The target, a bacterial helix-turn-helix transcriptional regulator: MVEKIFRSQCPISSGLDLFGDKWSLLIVRDLLYHSERTFKDFSQSSENISSARLADRLSKLEKSGFLTKSKHPTNKKVFLYHLTQKGRDLAPILAEFVCWSNKYLNDHISEESKLFAEQLKDNREQVLSKYQNP

The starting binder, a nanobody (VHH): EVQLVESGGGLVQPGGSLRLSCAASGFRFDLWTMSWVRQAPGKGLEWIGRITPFGKTRYNPSLKSLVTISRDNSKNTLYLQMNSLRAEDTATYYCARNKIFYDTFDYWGQGTTVTVSS

In silico complex, binder last:
């Protein structure tokens, strides 16, 4: 069963098998910026993920070791999600999406995104350290 | 839970200077671009400028020479320095959090009022 997760030994293909869908890296994005999120917080993202798809992706990301959950301090029926170090180490991959999109999708992306791409260009290590080593 | 609380407003004479503060809580302030926006009585919203987490600023060209935005990430505080104030600078001044990767704001403060007596 575990071996059927990976289509091959290719590292690019293997990464895609874990987080190559439309939603996994966006969940990681939100946790890099917010440190913790509830299910409801994720469902309110600008990209409009369905509840069923969100539940499935959170479960798979937790099983793969990218995130953990804990009980909400004031509502014990609600979970707070947090990235693991393995999850935070996806930040350089997200940074490459930002840089590529700034180069090739410049007329589409926001001015905020262009400024973030500029910060990555000018101070990559310092920028990424804030997300990988909070 | 996100809170943005402006302070430092009040009555000031023409030609004077004023520094506004915005205390932020409930989020990782050091990761977020922040903006100042103002609204004069009976007028629309006017964007003043913004500052990135690492201190890079951009200003409304019409206000660039009059204002300086700064931040202290260790104190979770955003600042607006205004100099050479005129009656037209009378407004309510708002601190706003820029939505990540979007050119919109997702949280606003209640504002602090600045009155420049003519």
């Amino acid at each position: 069963m575990v071996e059927k997760i990976f289509r091959s030994q290719c590292p690019i293909s293997s990464g895609l098998d874990l987080f190559g869908d439309k939603w996994s890296l966006l969940i990681v994005r939100d946790l890099l910026y917010h440190s913790e999120r509830t299910f409801k917080d994720f469902s309110q993202s600008s990209e409009n993920i369905s509840s069923a798809r969100l539940a499935d992706r959170l479960s798979k990301l937790e099983k793969s070791g990218f995130l953990t959950k804990s009980k909400h301090p004031t509502n014990k029926k609600v979970f707070l999600y947090h990235l693991t170090q393995k999850g935070r180490d996806l930040a350089p991959i997200l940074a490459e999406f930002v840089c590529w999109s700034n180069k090739y999708l410049n007329d589409h992306i926001s001015e905020e995104s262009k400024l973030f791409a500029e910060q990555l260009k000018d101070n990559r290590e310092q920028v990424l350290s804030k997300y990988q080593n909070p | 839970e996100v809170q943005l609380v402006e302070s430092g407003g009040g009555l000031v004479q023409p030609g004077g200077s004023l520094r506004l503060s915005c205390a932020a809580s409930g989020f990782r302030f050091d990761l977020w671009t922040m903006s100042w926006v103002r609204q004069a009585p009976g007028k629309g919203l006017e964007w003043i400028g913004r500052i990135t987490p690492f201190g890079k600023t951009r200003y409304n060209p019409s206000l660039k020479s009059l204002v300086t935005i700064s931040r202290d990430n260790s104190k979770n505080t955003l600042y607006l320095q205004m100099n050479s104030l005129r009656a037209e600078d009378t407004a309510t001044y708002y601190c706003a959090r820029n939505k990540i990767f979007y050119d919109t704001f997702d949280y606003w403060g209640q504002g602090t009022t600045v009155t420049v007596s003519s």

The site on the target was mostly helical. It combined nonpolar side chains, including Y33, V98, L115, F116 and Y131, with the acidic E111, E112 and E118 and the basic R29 and K130, while loops supplied S46, E47 and S110. Numbering is sequential along each chain and follows no antibody scheme. Every structure and binding outcome here was computed, not measured. Each mutant was compared with the parent sequence, the best design up to that point.

The edit I100P, in CDR3, was predicted to boost binding and entered the parent sequence. Isoleucine and proline both rested against target Y33, so the benefit may have come from proline restricting the loop to a suitable shape. Elsewhere, binder T52 gained contact with target L115 and Q119, and binder R58 formed a salt bridge to target E118.

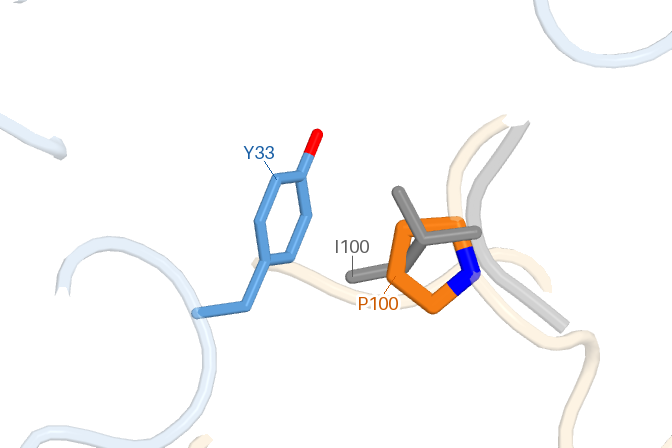
I100P beside target Y33, with the old side chain in gray, the new one in orange and the target in blue. Each close-up shows one of several predicted models, with close polar atoms joined by dashes; only those that persist from model to model count as bonds in the text.

With Y102R, in CDR3, predicted affinity decreased sharply. The tyrosine had hydrogen-bonded to target R29 and E47 and lain against S46. The mutant could not be placed reliably, so its contacts were unknown. Arginine might seem a good partner for a glutamate, but it would remove the ring and could bring positive charge near target R29.

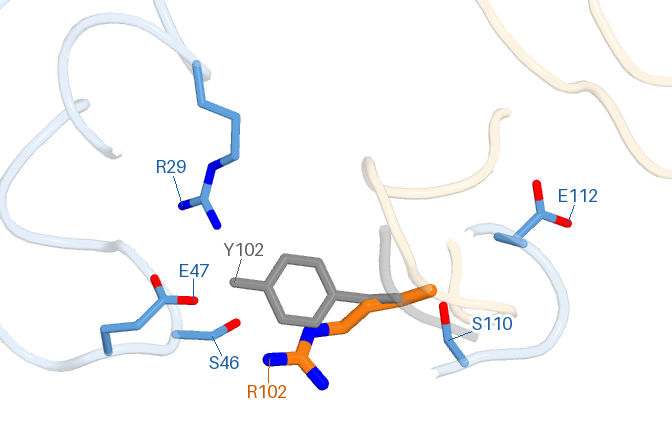
Y102R laid onto the parent's pose, with target R29, S46, E47, S110 and E112.

T33S, in CDR1, was far superior by the score and was carried forward. Serine kept threonine's hydrogen bond to target E112 while giving up its packing against that residue. The two differ by a methyl group, which perhaps crowded the glutamate, although the contacts alone did not explain so large a gain.

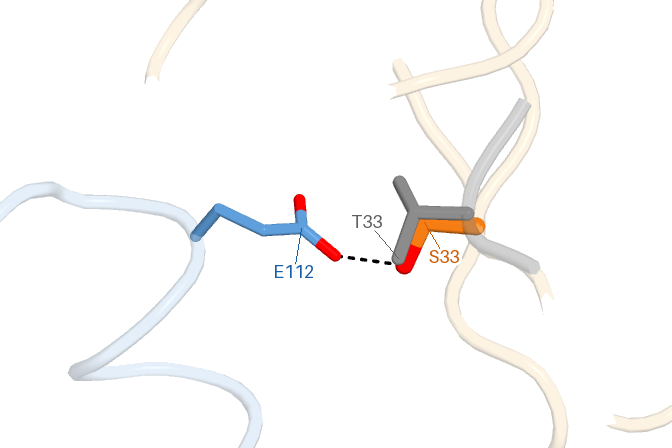
T33S with target E112.

F101L, in CDR3, was computed to be unfavorable. Leucine preserved the backbone hydrogen bonds to target S110 and S113 and the contacts with R29 and F116. It also pressed against target S113, but no longer reached Y33 or V98. The larger, flat ring probably filled this partly nonpolar surface more completely.

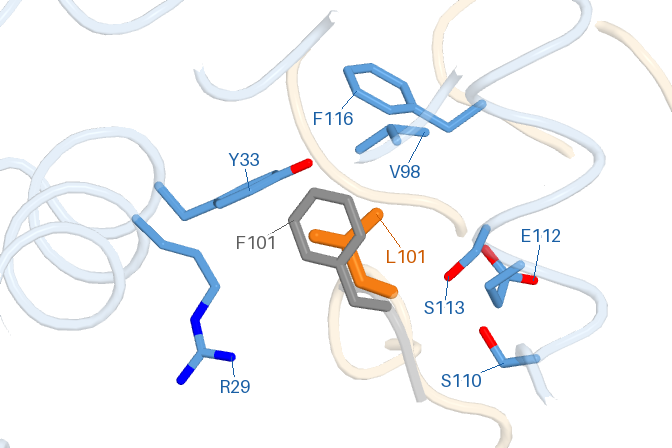
F101L among target R29, Y33, V98, S110, E112, S113 and F116.

The CDR1 edit D30Q was predicted to diminish binding greatly. Aspartate had formed a salt bridge with target K130, whereas the neutral glutamine only grazed it. A new hydrogen bond from binder R28 to the backbone of target L32 apparently could not make up for the lost charge pair.

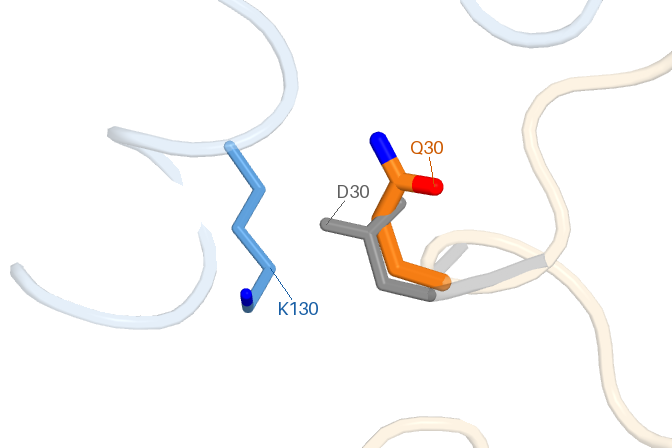
D30Q with target K130.

D103Q, in CDR3, was far inferior by the score. Aspartate had sat against target S110 and E111 and hydrogen-bonded to the backbone of E111 and E112. A short carboxylate is well suited to accepting bonds from backbone amides, which may explain its place among acidic neighbors. The glutamine mutant gave no trustworthy model of the complex.

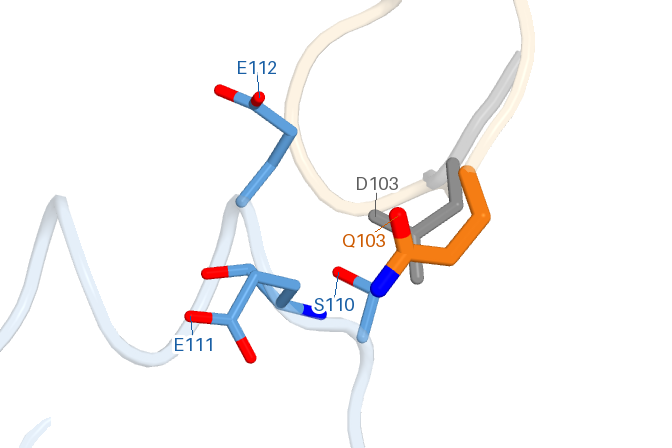
D103Q with target S110, E111 and E112.

R50V, in CDR2, left predicted affinity about unchanged and was not kept. Arginine had made a salt bridge to target E112 and leaned on L115, which valine scarcely reached. Binder K56 also lost its bridge to target E118. New contacts may have compensated: binder S33 and the backbone of binder F101 engaged target E112 further, and binder K56 met target Q119.

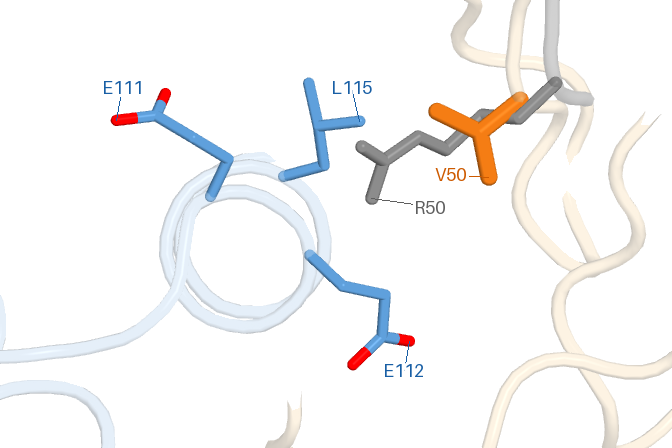
R50V near target E111, E112 and L115.

L31P, in CDR1, was computed to be strongly unfavorable. Leucine had nestled among target Y33, K130 and Y131. Proline retained only the last of these, adding a backbone hydrogen bond to it. Its compact ring probably could not span the patch, and may also have distorted the loop.

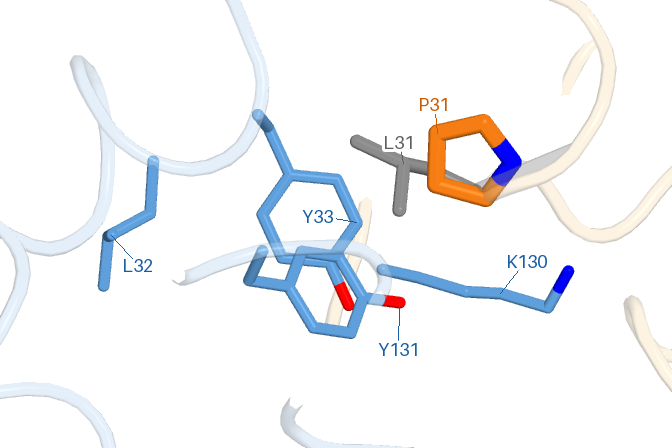
L31P with target L32, Y33, K130 and Y131.

Predicted affinity decreased steeply with P100I, which restored the starting residue in CDR3. Either side chain contacted target Y33, and binder F101 even gained contact with target S113, so the contacts did not account for the loss. Proline was thus preferred with either threonine or serine at binder position 33, consistent with an effect on loop shape.

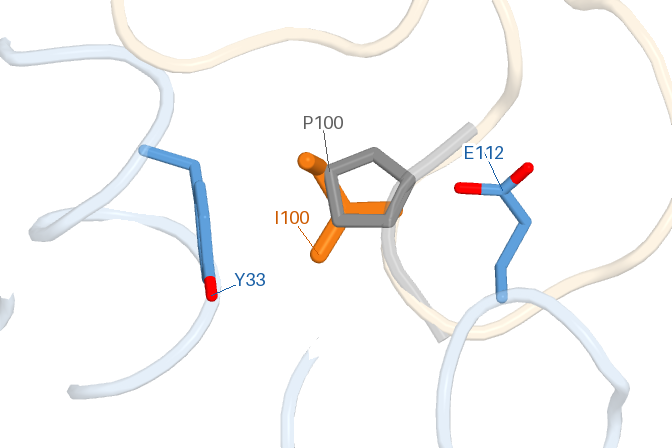
P100I with target Y33 and E112.

T52D, in CDR2, was computed to be roughly neutral, and threonine stayed. Aspartate traded contact with target L115 for packing and a hydrogen bond at Q119. Binder D30 and W32 gained backbone-mediated hydrogen bonds with target K130 and Y33, respectively, while binder N98 replaced binder S33 in bonding to target E112. These exchanges seemingly balanced out.

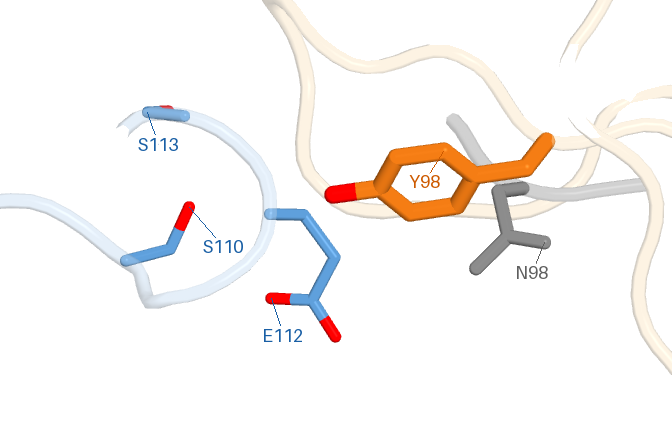
T52D beside target L115 and Q119.

D103T, in CDR3, was predicted to diminish binding severely, and the mutant's position on the target was uncertain. Threonine is short and polar, yet like the longer glutamine it lacks a carboxylate. Together the two results suggested that polarity alone could not replace aspartate's hold on the backbone of target E111 and E112.

Before that comparison came to matter, the order of mutants needs one correction: N98Y preceded T52D and D103T. This CDR3 edit was far inferior by the score. Asparagine had only brushed target E112, and the tyrosine mutant could not be positioned with confidence. A residue with little contact may still occupy a tight space, and the ring was plausibly too bulky.

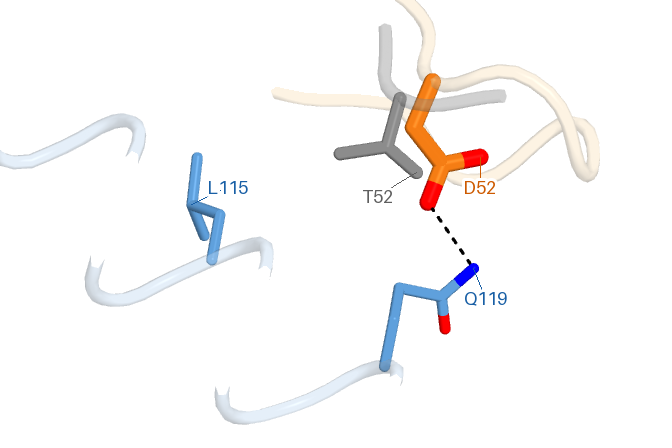
T52D with target L115 and Q119.



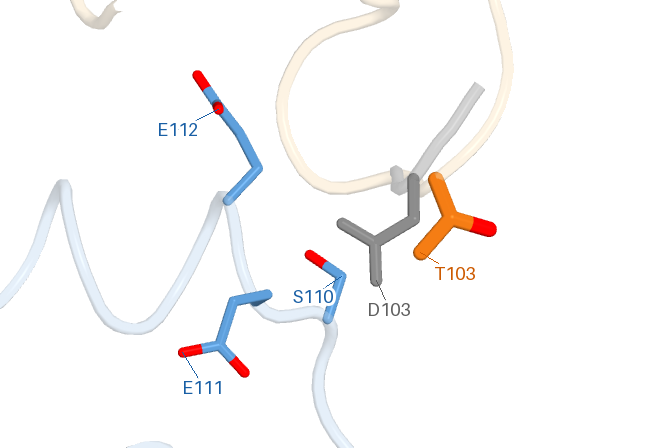
D103T with target S110, E111 and E112.

K99N, in CDR3, was about level with the parent sequence by the score and was not adopted. Lysine's hydrogen bond to target S46 disappeared, and asparagine merely skimmed target E112. Binder F101 lost its contacts with target V98 and F116 and its backbone bond to S113. Added packing of binder N98 against target E112, and of binder Y102 against target E47, may have offset this.

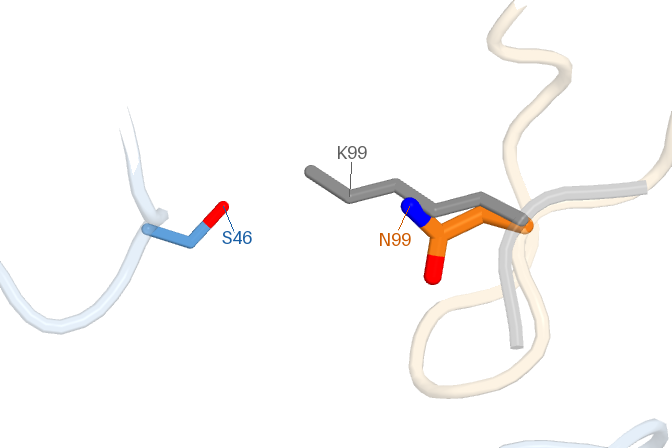
K99N with target S46.

Predicted affinity increased with K56I, in CDR2, and the edit joined the parent sequence. Lysine's salt bridge to target E118 gave way to isoleucine lying along E118 and Q119. An exposed charge pair often contributes little because water competes for it, so covering the nonpolar stems of these side chains may have been worth more. Binder N98 and F101 also gained packing against target E112 and S113, respectively.

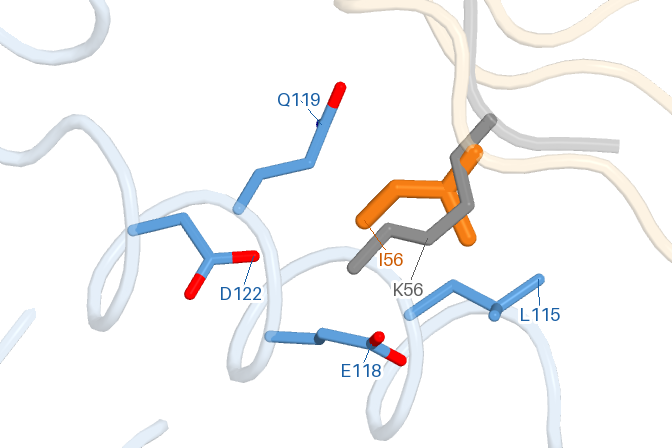
K56I near target L115, E118, Q119 and D122.

T104S, in CDR3, made no clear difference to predicted binding and was left out. Neither residue made lasting contact with the target, so the methyl group presumably had little to contribute.

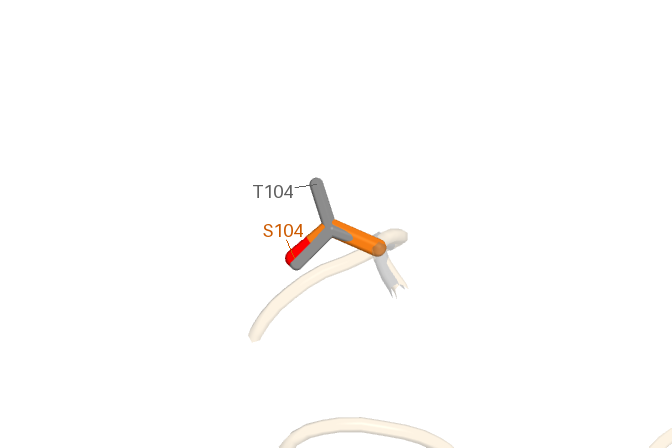
T104S, with no target residue close enough to be drawn.

G55D, in CDR2, was computed to be about neutral, and the parent sequence stood. Glycine had lightly touched target Q119, and aspartate found no consistent partner. The added charge probably faced solvent.

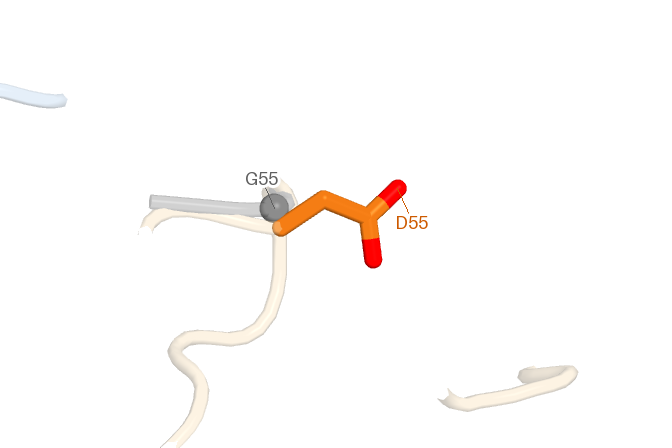
G55D, with no target residue near enough to appear.

The best design overall carried T33S+K56I+I100P and was far superior to the start by the score: EVQLVESGGGLVQPGGSLRLSCAASGFRFDLWSMSWVRQAPGKGLEWIGRITPFGITRYNPSLKSLVTISRDNSKNTLYLQMNSLRAEDTATYYCARNKPFYDTFDYWGQGTTVTVSS

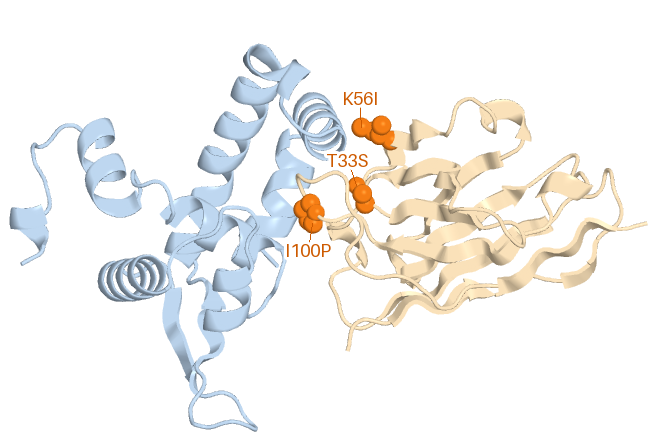
The whole final complex, with the target in pale blue, the binder in pale orange and the side chains of T33S+K56I+I100P as orange spheres.

Against this target, the predictions favored an interface carried by CDR3 and CDR1. In the binder's CDR3, that meant proline at 100, an aromatic ring at 101 reaching target Y33, V98 and F116, tyrosine at 102 bonding to target R29 and E47, and aspartate at 103 for the backbone of target E111 and E112. In CDR1, they favored an acid at 30 opposite target K130, leucine at 31 spanning target Y33 and Y131, and a small hydroxyl side chain at 33 for target E112.

CDR2 was more tolerant, accepting the edits at binder positions 50, 52 and 55 and preferring nonpolar isoleucine to lysine at 56. The changes to avoid in the binder, by these predictions, were neutralizing D30 or D103, shrinking F101, and placing proline at 31, a bulky ring at 98 or arginine at 102.